Designing a minibinder for a basic, mixed strand-and-loop site on a phage-related protein

The target was a phage-related protein from Pseudomonadota, and the binder was a helical minibinder of 70 residues. The chosen site posed a mixed chemical problem. Several lysines and arginines gave it positive charge, a tryptophan beside a proline offered a flat nonpolar patch, and asparagines, a glycine and open stretches of backbone asked for hydrogen bonds. A binder had to answer all of these at once. Everything said here about structure and binding was computed, not observed in an experiment.

Target sequence: MKKISAHFFKTDSGNQPVKEWLLMLGDPDKKIIGQDIKSIEFGWPRDYQPPTLVKNLHGKVNEVRSNISDGRIARVLFAVIDQKMVLLHGFVKKSQKTPKADLDLAKSRLRDYERG
Starting binder, the first parent sequence: ESALEIAKKIFKDIKKMSDKELAKKYGVSEDKAQELYQKGANLENAEDEEDAEEDLADFLEYLKELEAAQ

In silico complex, binder last:
Amino acid sequence: MKKISAHFFKTDSGNQPVKEWLLMLGDPDKKIIGQDIKSIEFGWPRDYQPPTLVKNLHGKVNEVRSNISDGRIARVLFAVIDQKMVLLHGFVKKSQKTPKADLDLAKSRLRDYERG
Amino acid sequence: ESALEIAKKIFKDIKKMSDKELAKKYGVSEDKAQELYQKGANLENAEDEEDAEEDLADFLEYLKELEAAQ
Repeated sequence: MKKISAHFFKTDSGNQPVKEWLLMLGDPDKKIIGQDIKSIEFGWPRDYQPPTLVKNLHGKVNEVRSNISDGRIARVLFAVIDQKMVLLHGFVKKSQKTPKADLDLAKSRLRDYERG
Repeated sequence: ESALEIAKKIFKDIKKMSDKELAKKYGVSEDKAQELYQKGANLENAEDEEDAEEDLADFLEYLKELEAAQ
């Protein structure tokens, strides 16, 4: 039984940035990220595998760290609100810490989500 | 005993407690208790020395914030 359910954050204009970002990735990479998100849905908050799959960045903002093709790491920033895994922002960075700009974007979207 | 070793011992105890038990222990919301757990997990899972140093600082700083709020 799922502990939480993944939901795409929707902007005021109706866009779903993480969904659109996922659609631009190749099918193998989407599958890896989807399987990793599913692991979190079933294991949240502590029983997902591997234990390194999630890193807490700030407050309620966490990131999924998926090892995708060509040695890249896909990162999906999310927060858990009322048993929903809200997918706030997705990007790909090779061997690099989460940039401040990406974290700030996720924080802004979380604030928007919690208000609306 | 180093700060890292102390933090690891503290996290070992935190791992044994539910978010509700942690929240009661520190007099904080379950959300803040879950964040404390995740900060400790970050440290435990750190892949290199730079990350470990940052994660250690984050964990200890957050722990001090929760203890001061009691």

On the target, the site ran through the loop at Trp44, Pro45 and Arg46, the stretch from Pro51 to Lys60, the strand residues Asn62, Arg65 and Asn67, and the loop at Gln96 and Lys97. The binder covered it mainly with its third helix, helped by the second and fourth helices and the loops between them. Each mutant below was compared with the parent sequence of that moment, and a reader may want to pause after each swap and guess.

The first mutant carried four binder swaps: Asp19 to Ser, Gln34 to Arg, Glu50 to Asp and Asp51 to Thr. In the parent sequence, Asp19 formed a salt bridge with the target's Arg46, Gln34 lay against Trp44 and Pro45, Glu50 rested on Lys97, and Asp51 only came near Lys97. The mutant was predicted to be strongly deleterious, and the parent sequence stood. Its complex could not be modelled reliably, so no new contacts can be read. Together the swaps made the binder less negative facing a basic site, which may have weakened the attraction, but no single swap can be blamed.

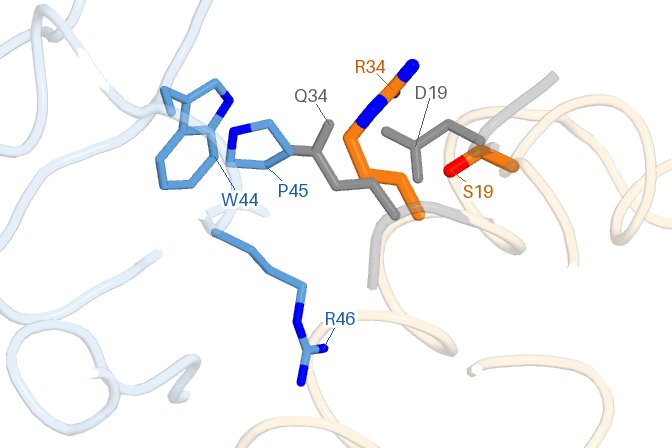
Binder swaps Gln34 to Arg and Asp19 to Ser, near target residues Trp44, Pro45 and Arg46; old side chains are gray, new ones orange and the target's blue. Only one of the repeated predictions is pictured each time, with dashes for its possible hydrogen bonds; some don't hold up in repeat predictions, and the text doesn't count them.

The next mutant had one swap, Tyr37 to Glu, on the third helix. Tyr37 lay against the target's Arg46. Predicted affinity fell by a large margin, and the parent sequence was kept. Again the model gave no dependable placement. An acid might have been expected to suit an arginine, so the likely loss was the broad aromatic surface of the tyrosine.

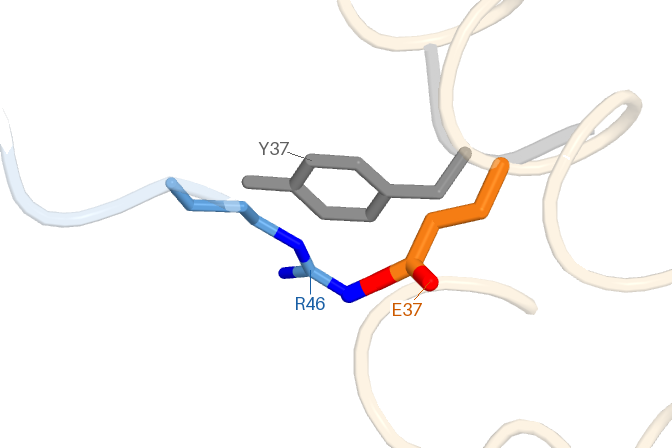
Binder swap Tyr37 to Glu, with the target's Arg46.

Leu22 to Pro came next, on the binder's second helix. Leu22 sat at the edge of the interface, only just within reach of Arg46. This mutant was a poorer predicted binder than the parent sequence, which remained in place. The new contacts could not be trusted. Proline fits badly inside a helix, so the harm probably came through the binder's own shape, not through a lost contact.

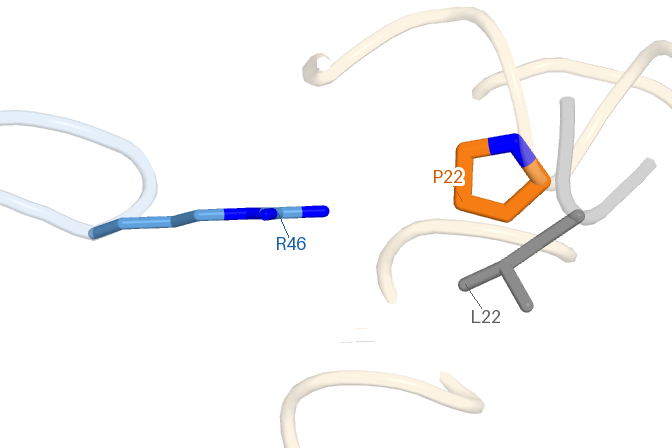
Binder swap Leu22 to Pro, with the target's Arg46.

The following mutant returned to the tyrosine that covered Arg46, with the swap Tyr37 to Asp. It was predicted to be strongly deleterious, so the parent sequence did not change. No reliable complex was obtained. The result matched that of glutamate at the same position, and the same inference fits: a small acid could not replace the aromatic ring.

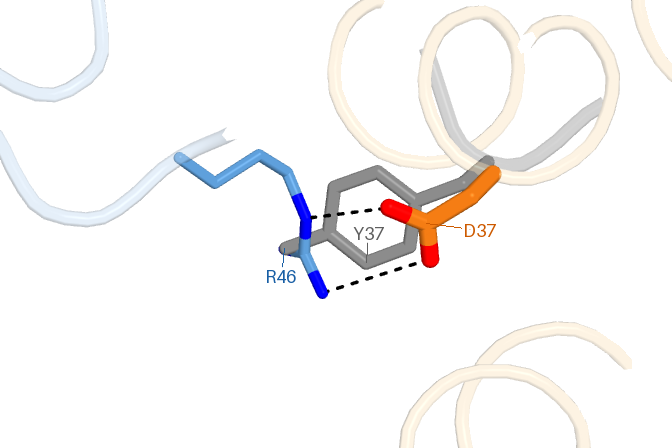
Binder swap Tyr37 to Asp, with the target's Arg46.

Asp31 to Tyr was tried next. Asp31, on the third helix, formed a salt bridge with the target's Lys60. Predicted affinity dropped sharply, and the parent sequence stood. The mutant's pose was too uncertain to describe. Tyrosine is bulkier and carries no negative charge, so losing the partner for Lys60 is a plausible cause.

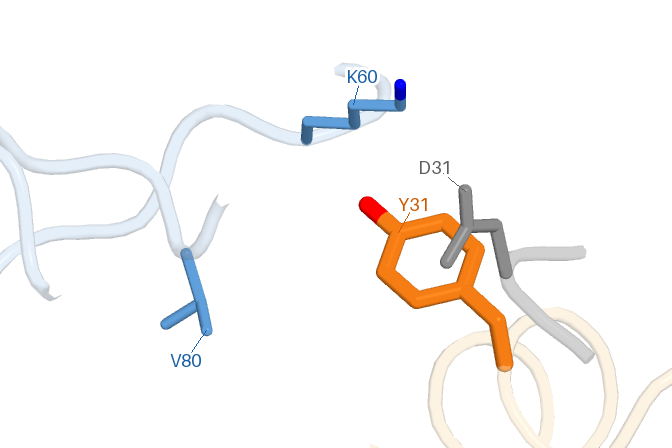
Binder swap Asp31 to Tyr, with target residues Lys60 and Val80.

The next swap was Glu35 to Gln. Glu35 lay against the target's Gly59, and its side chain made a hydrogen bond to the backbone there. The mutant was predicted to be deleterious, though not drastically, and was set aside. Gln35 still lay against Gly59, but the hydrogen bond was gone. A likely reason is that a polar side chain had been left there without a partner.

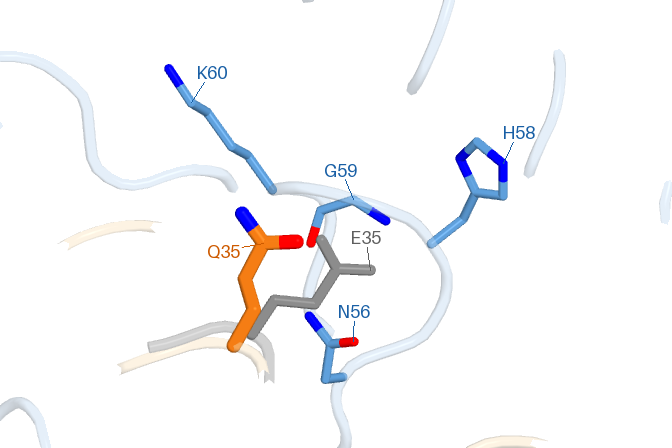
Binder swap Glu35 to Gln, with target residues Asn56, His58, Gly59 and Lys60.

Then came Asn42 to Trp, in the middle of the third helix. Asn42 rested on the target's Lys55, while its side chain hydrogen-bonded to the backbone of Asn56. This was a far poorer predicted binder, and the parent sequence was retained. No trustworthy contacts were available for Trp42. Tryptophan is much larger than asparagine, and probably did not fit where a small polar group had sat.

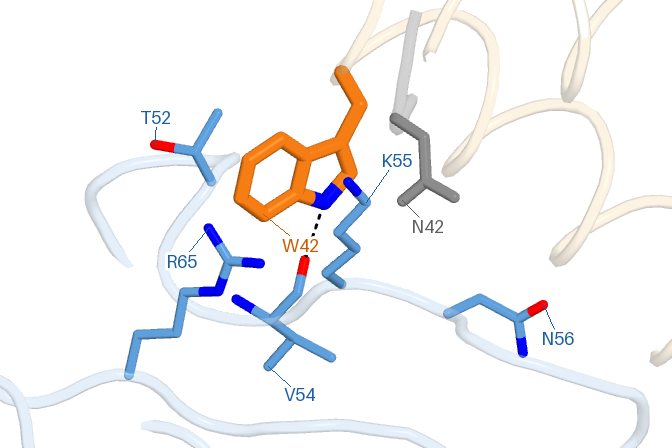
Binder swap Asn42 to Trp, with target residues Thr52, Val54, Lys55, Asn56 and Arg65.

The next mutant changed Glu35 to Leu, at the position facing Gly59 where the glutamate made its hydrogen bond. It was predicted to be beneficial and became the new parent sequence. On paper it lost contacts: Leu35 came only loosely near Asn56 and Gly59, and the binder's Gln38 no longer lay against Asn56. The contact list therefore does not explain the gain. One inference that also fits the glutamine result is that leucine has no polar group in need of a partner.

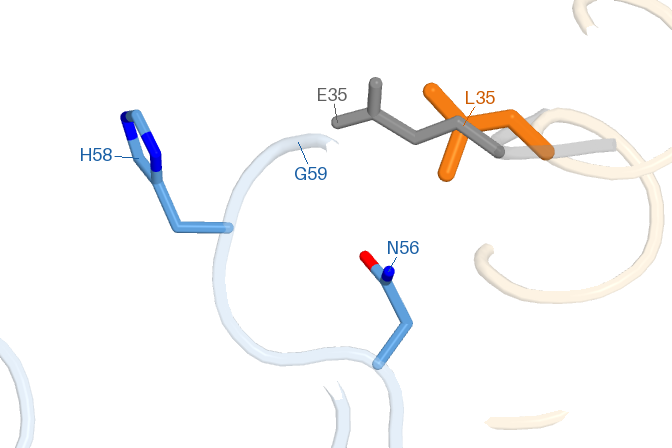
Binder swap Glu35 to Leu, with target residues Asn56, His58 and Gly59.

Four swaps were then made together: Asp31 to Glu, Glu47 to Arg, Asp55 to Ser and Ala57 to Lys. In this parent sequence Asp31 had no steady target contact, Glu47 paired with the target's Arg65, Asp55 paired with Lys55, and Ala57 touched nothing. The mutant was a better predicted binder and became the parent sequence. Glu31 now formed a salt bridge with Lys60. Arg47 paired with the target's Glu63 and lay against Arg65, despite their like charges. Ser55 only approached Lys55, but the binder's Asp51 took over that salt bridge, and Lys57 remained free of contact. Better placed charges may have helped, but the gain belongs to the group.

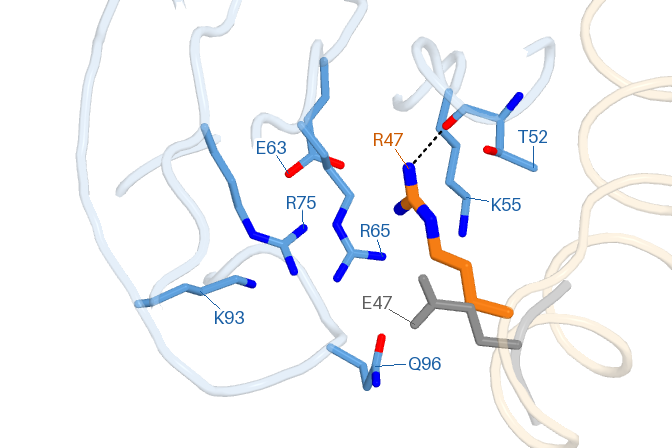
Binder swap Glu47 to Arg, with target residues Thr52, Lys55, Glu63, Arg65, Arg75, Lys93 and Gln96.

Ala52 to Ile followed, on the fourth helix, at a position with no steady target contact. Predicted affinity fell, and the parent sequence stayed. Ile52 did not touch the target either. Elsewhere, Glu50 gained a salt bridge with Lys97 and rested on it, while Arg47 moved off Arg65. These changes do not clearly account for the loss.

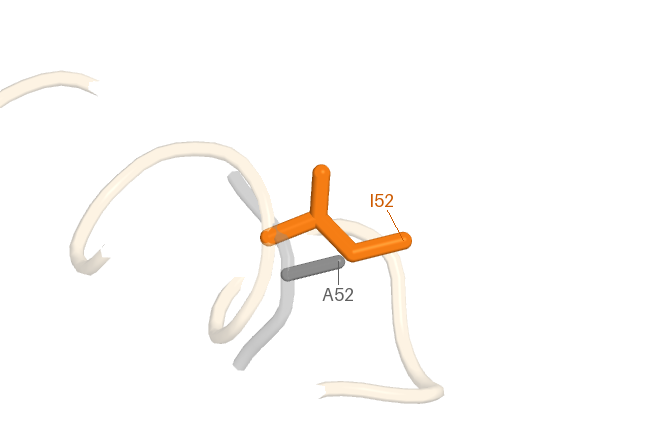
Binder swap Ala52 to Ile, with no target residue close enough to be drawn.

The next mutant swapped Lys15 to Trp on the first helix. Lys15 came only marginally close to the target's Arg46. The swap was predicted to be deleterious and was not carried forward. Trp15 kept the same faint proximity, and Glu50 even gained a salt bridge with Lys97. The contacts offer no explanation for this result.

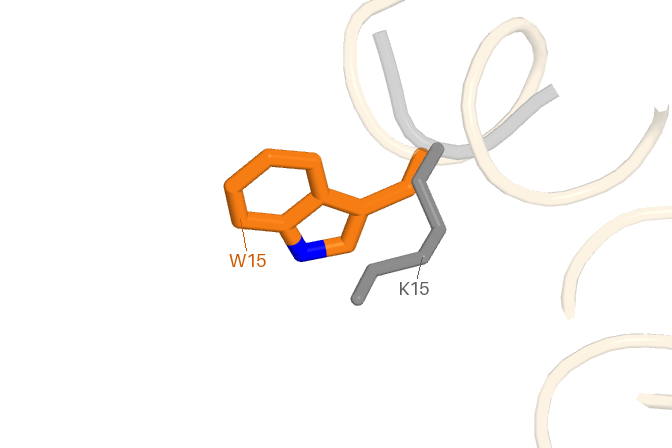
Binder swap Lys15 to Trp, with no target residue close enough to be drawn.

Another group of four came next: Met17 to Asn, Leu35 to Glu, Asp48 to Glu and Asp51 to Asn. The backbone of Met17 hydrogen-bonded to Arg46, Leu35 lay against Gly59, Asp48 was just near Gln96, and Asp51 held its salt bridge with Lys55. The mutant was a much poorer predicted binder, and the parent sequence stood. Asn17 kept the backbone hydrogen bond, and Glu35 regained its hydrogen bond to the backbone of Gly59, yet residues 48 and 51 lost the target. The whole pose shifted: Gln38 found hydrogen bonds to the backbone of Pro45 and to Tyr48, while Asn45 lay against Pro51 but lost its hydrogen bond to the backbone there. Removing the charge that faced Lys55 may have contributed, though the swaps cannot be separated.

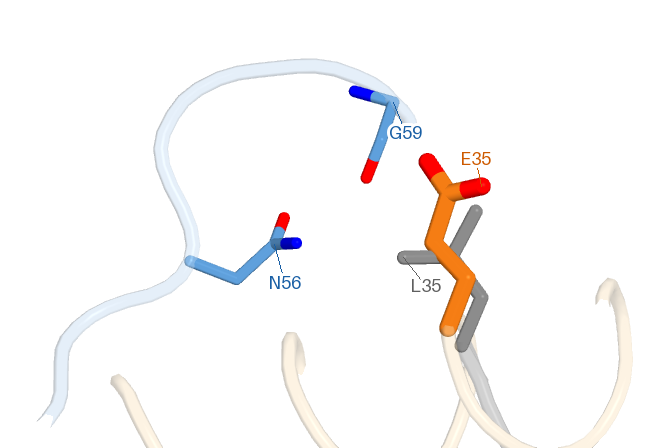
Binder swap Leu35 to Glu, with target residues Asn56 and Gly59.

The next mutant had the single swap Gln34 to Phe. Gln34 made a hydrogen bond to the target's Trp44 and lay against Pro45. This swap was predicted to be strongly beneficial, and it was carried into a new parent sequence. Phe34 lay against both Trp44 and Pro45. Nearby, Gln38 settled onto Asn56 and hydrogen-bonded to Asn56 and Asn62. The simplest inference is that an aromatic ring suited the nonpolar patch better than an amide did.

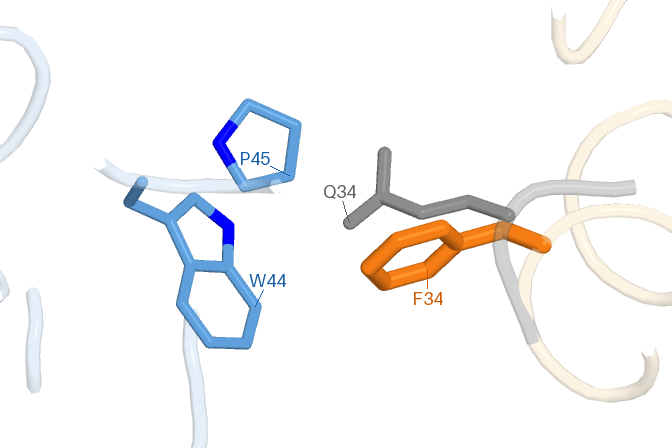
Binder swap Gln34 to Phe, with target residues Trp44 and Pro45.

Lys15 to Trp was then repeated in this new parent sequence, where Lys15 again came only slightly near Arg46. It was once more a poorer predicted binder and was dropped. This time Trp15 had no steady contact, and the backbone hydrogen bond from Met17 to Arg46 disappeared. That loss may have mattered here, but it cannot be the whole story, since the earlier Trp15 mutant did worse without it.

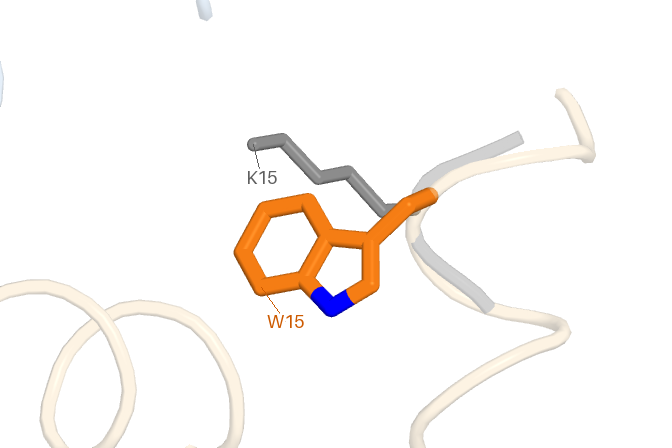
Binder swap Lys15 to Trp in the later parent sequence, with no target residue close enough to be drawn.

Next, Tyr37 to Phe, Gln38 to Leu, Lys39 to Ala and Arg47 to Asp were combined. Tyr37 lay against Arg46, Gln38 hydrogen-bonded to Asn56 and Asn62, and Lys39 hydrogen-bonded to Asn56. The side chain of Arg47 hydrogen-bonded to Asn67 and to the backbone of Thr52 and Arg65, and rested on Arg65 and Gln96. Predicted affinity fell steeply, leaving the parent sequence unchanged. The pose was not reliable enough to read. Three of the four swaps removed side chains that made hydrogen bonds, a reasonable cause for the group but not for any one member.

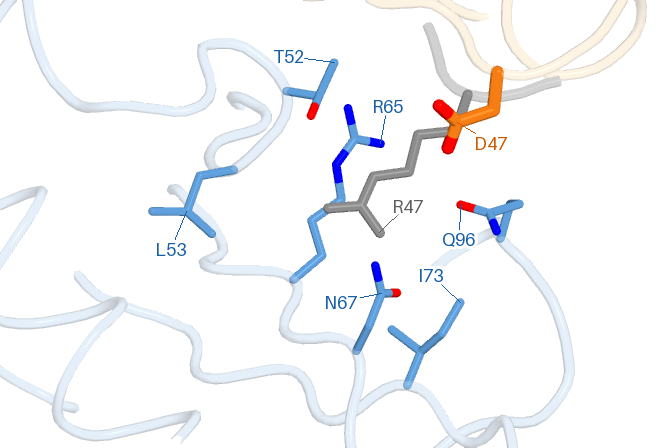
Binder swap Arg47 to Asp, laid onto the earlier design's pose, with target residues Thr52, Leu53, Arg65, Asn67, Ile73 and Gln96.

Arg47 to Glu was then tested alone, removing the arginine that made those hydrogen bonds while sitting close to the like-charged Arg65. The mutant was predicted to be deleterious, and the parent sequence was kept. Glu47 formed a salt bridge with Arg65, and Glu54 exchanged its salt bridge with Lys55 for one with Lys97. However, Arg47's hydrogen bonds were gone, and Asn42 and Asp48 lost their contacts with Asn56 and Gln96. The lost hydrogen bonds probably outweighed the relief of like charges.

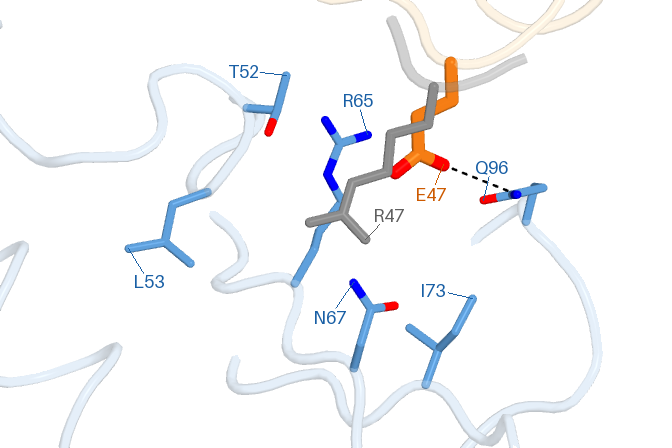
Binder swap Arg47 to Glu, with target residues Thr52, Leu53, Arg65, Asn67, Ile73 and Gln96.

Asn45 to Gln came next. The Asn45 side chain hydrogen-bonded to the backbone of Pro51, its own backbone hydrogen-bonded to Arg65, and the residue lay against Pro51 and Thr52. The swap gave a poorer predicted binder and went no further. Gln45 still covered Pro51 and Thr52 but made neither hydrogen bond. Arg47 lost its hydrogen bonds to Asn67 and the backbone of Arg65, and Asn42 drew away from Asn56. The longer side chain apparently fitted less well, even with the same amide group.

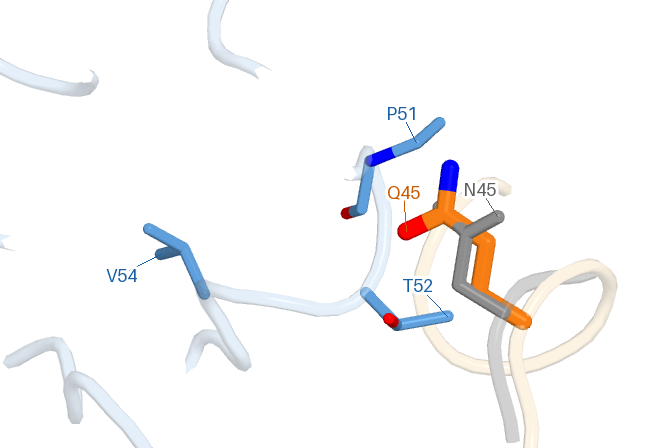
Binder swap Asn45 to Gln, with target residues Pro51, Thr52 and Val54.

The mutant after that combined Asp19 to Glu, Leu35 to Arg, Tyr37 to Asn and Asp48 to Glu. Asp19 was paired with Arg46, Leu35 lay against Gly59, Tyr37 covered Arg46, and Asp48 rested on Gln96. It was predicted to be highly deleterious, and the parent sequence stood. No contacts could be assigned with confidence. Two of the swaps kept their negative charge, so suspicion falls more on losing the leucine and the aromatic ring, but the group does not prove it.

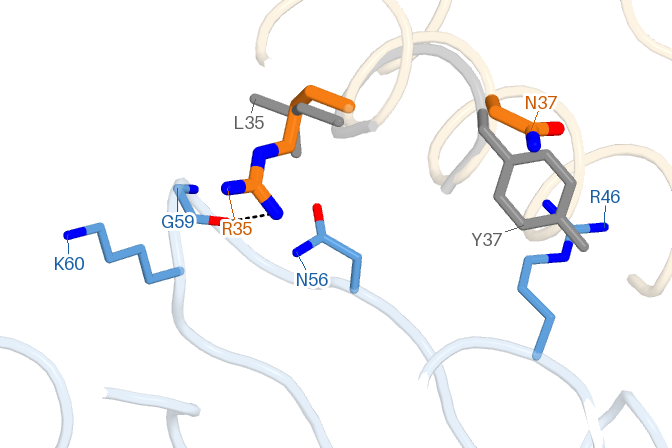
Binder swaps Leu35 to Arg and Tyr37 to Asn, with target residues Arg46, Asn56, Gly59 and Lys60.

Arg47 to Asn was tried next, replacing the same hydrogen-bonding arginine with a shorter, uncharged side chain. Predicted affinity fell, and the parent sequence was retained. Asn47 came only loosely near Arg65 and Gln96. Asp48 lost Gln96, and Glu54 again moved from Lys55 to Lys97. Asparagine was probably too short to replace the arginine's hydrogen bonds.

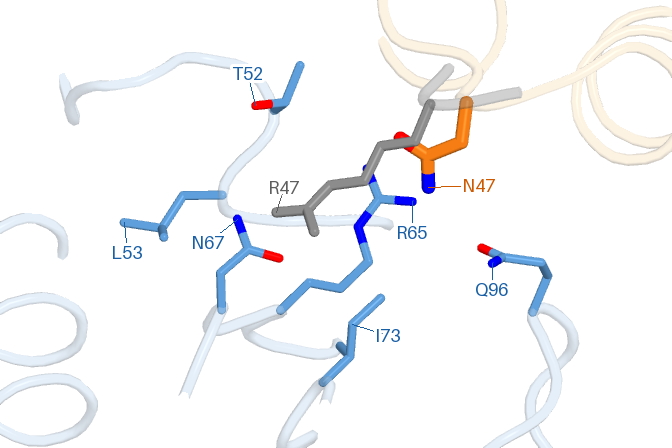
Binder swap Arg47 to Asn, with target residues Thr52, Leu53, Arg65, Asn67, Ile73 and Gln96.

That was the last mutant. The best design overall was therefore the parent sequence created by Gln34 to Phe, which also carried Glu35 to Leu and the group Asp31 to Glu, Glu47 to Arg, Asp55 to Ser and Ala57 to Lys. It was a far better predicted binder than the starting design.

Final binder sequence: ESALEIAKKIFKDIKKMSDKELAKKYGVSEEKAFLLYQKGANLENARDEEDAEESLKDFLEYLKELEAAQ

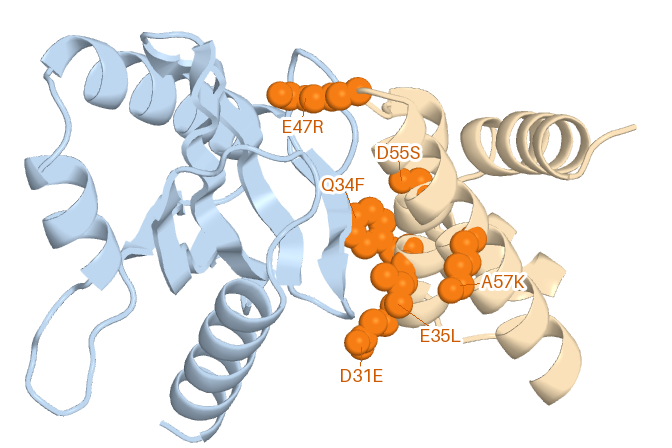
The whole final complex, with the target in pale blue, the binder in pale orange, and the side chains that differ from the start as orange spheres.

What, then, did this target want from a binder? The predictions favored an aromatic residue at position 34, where phenylalanine covered Trp44 and Pro45, and a leucine at 35, beside Gly59, where glutamine did worse than the original glutamate. They favored keeping Tyr37 over Arg46: both acids failed there alone, while phenylalanine and asparagine were seen only in losing groups.

Along the middle of the site, the predictions favored compact amides that reach the target's backbone: Asn42, which tryptophan could not replace, and Asn45, which even glutamine could not. Arg47 was preferred to glutamate and asparagine, despite its closeness to Arg65, probably for its hydrogen bonds. Gln38 and Lys39 also supplied hydrogen bonds to Asn56, but they were changed only within a group, so their importance is less certain.

Acidic side chains suited the basic rim. Asp19 faced Arg46, while Asp51 and Glu54 faced Lys55. An acid at 31 looked useful, since tyrosine alone did badly there and glutamate came in with a winning group. The evidence at 19 and 51 comes only from groups, and position 54 was never changed.

Finally, the predictions advised against proline at 22, within a helix, and against bulky swaps at 15 and 52, which did worse though neither position made much contact. The broader lesson is to match each patch by its chemistry, and to remember that a longer list of contacts did not always mean a better predicted binder.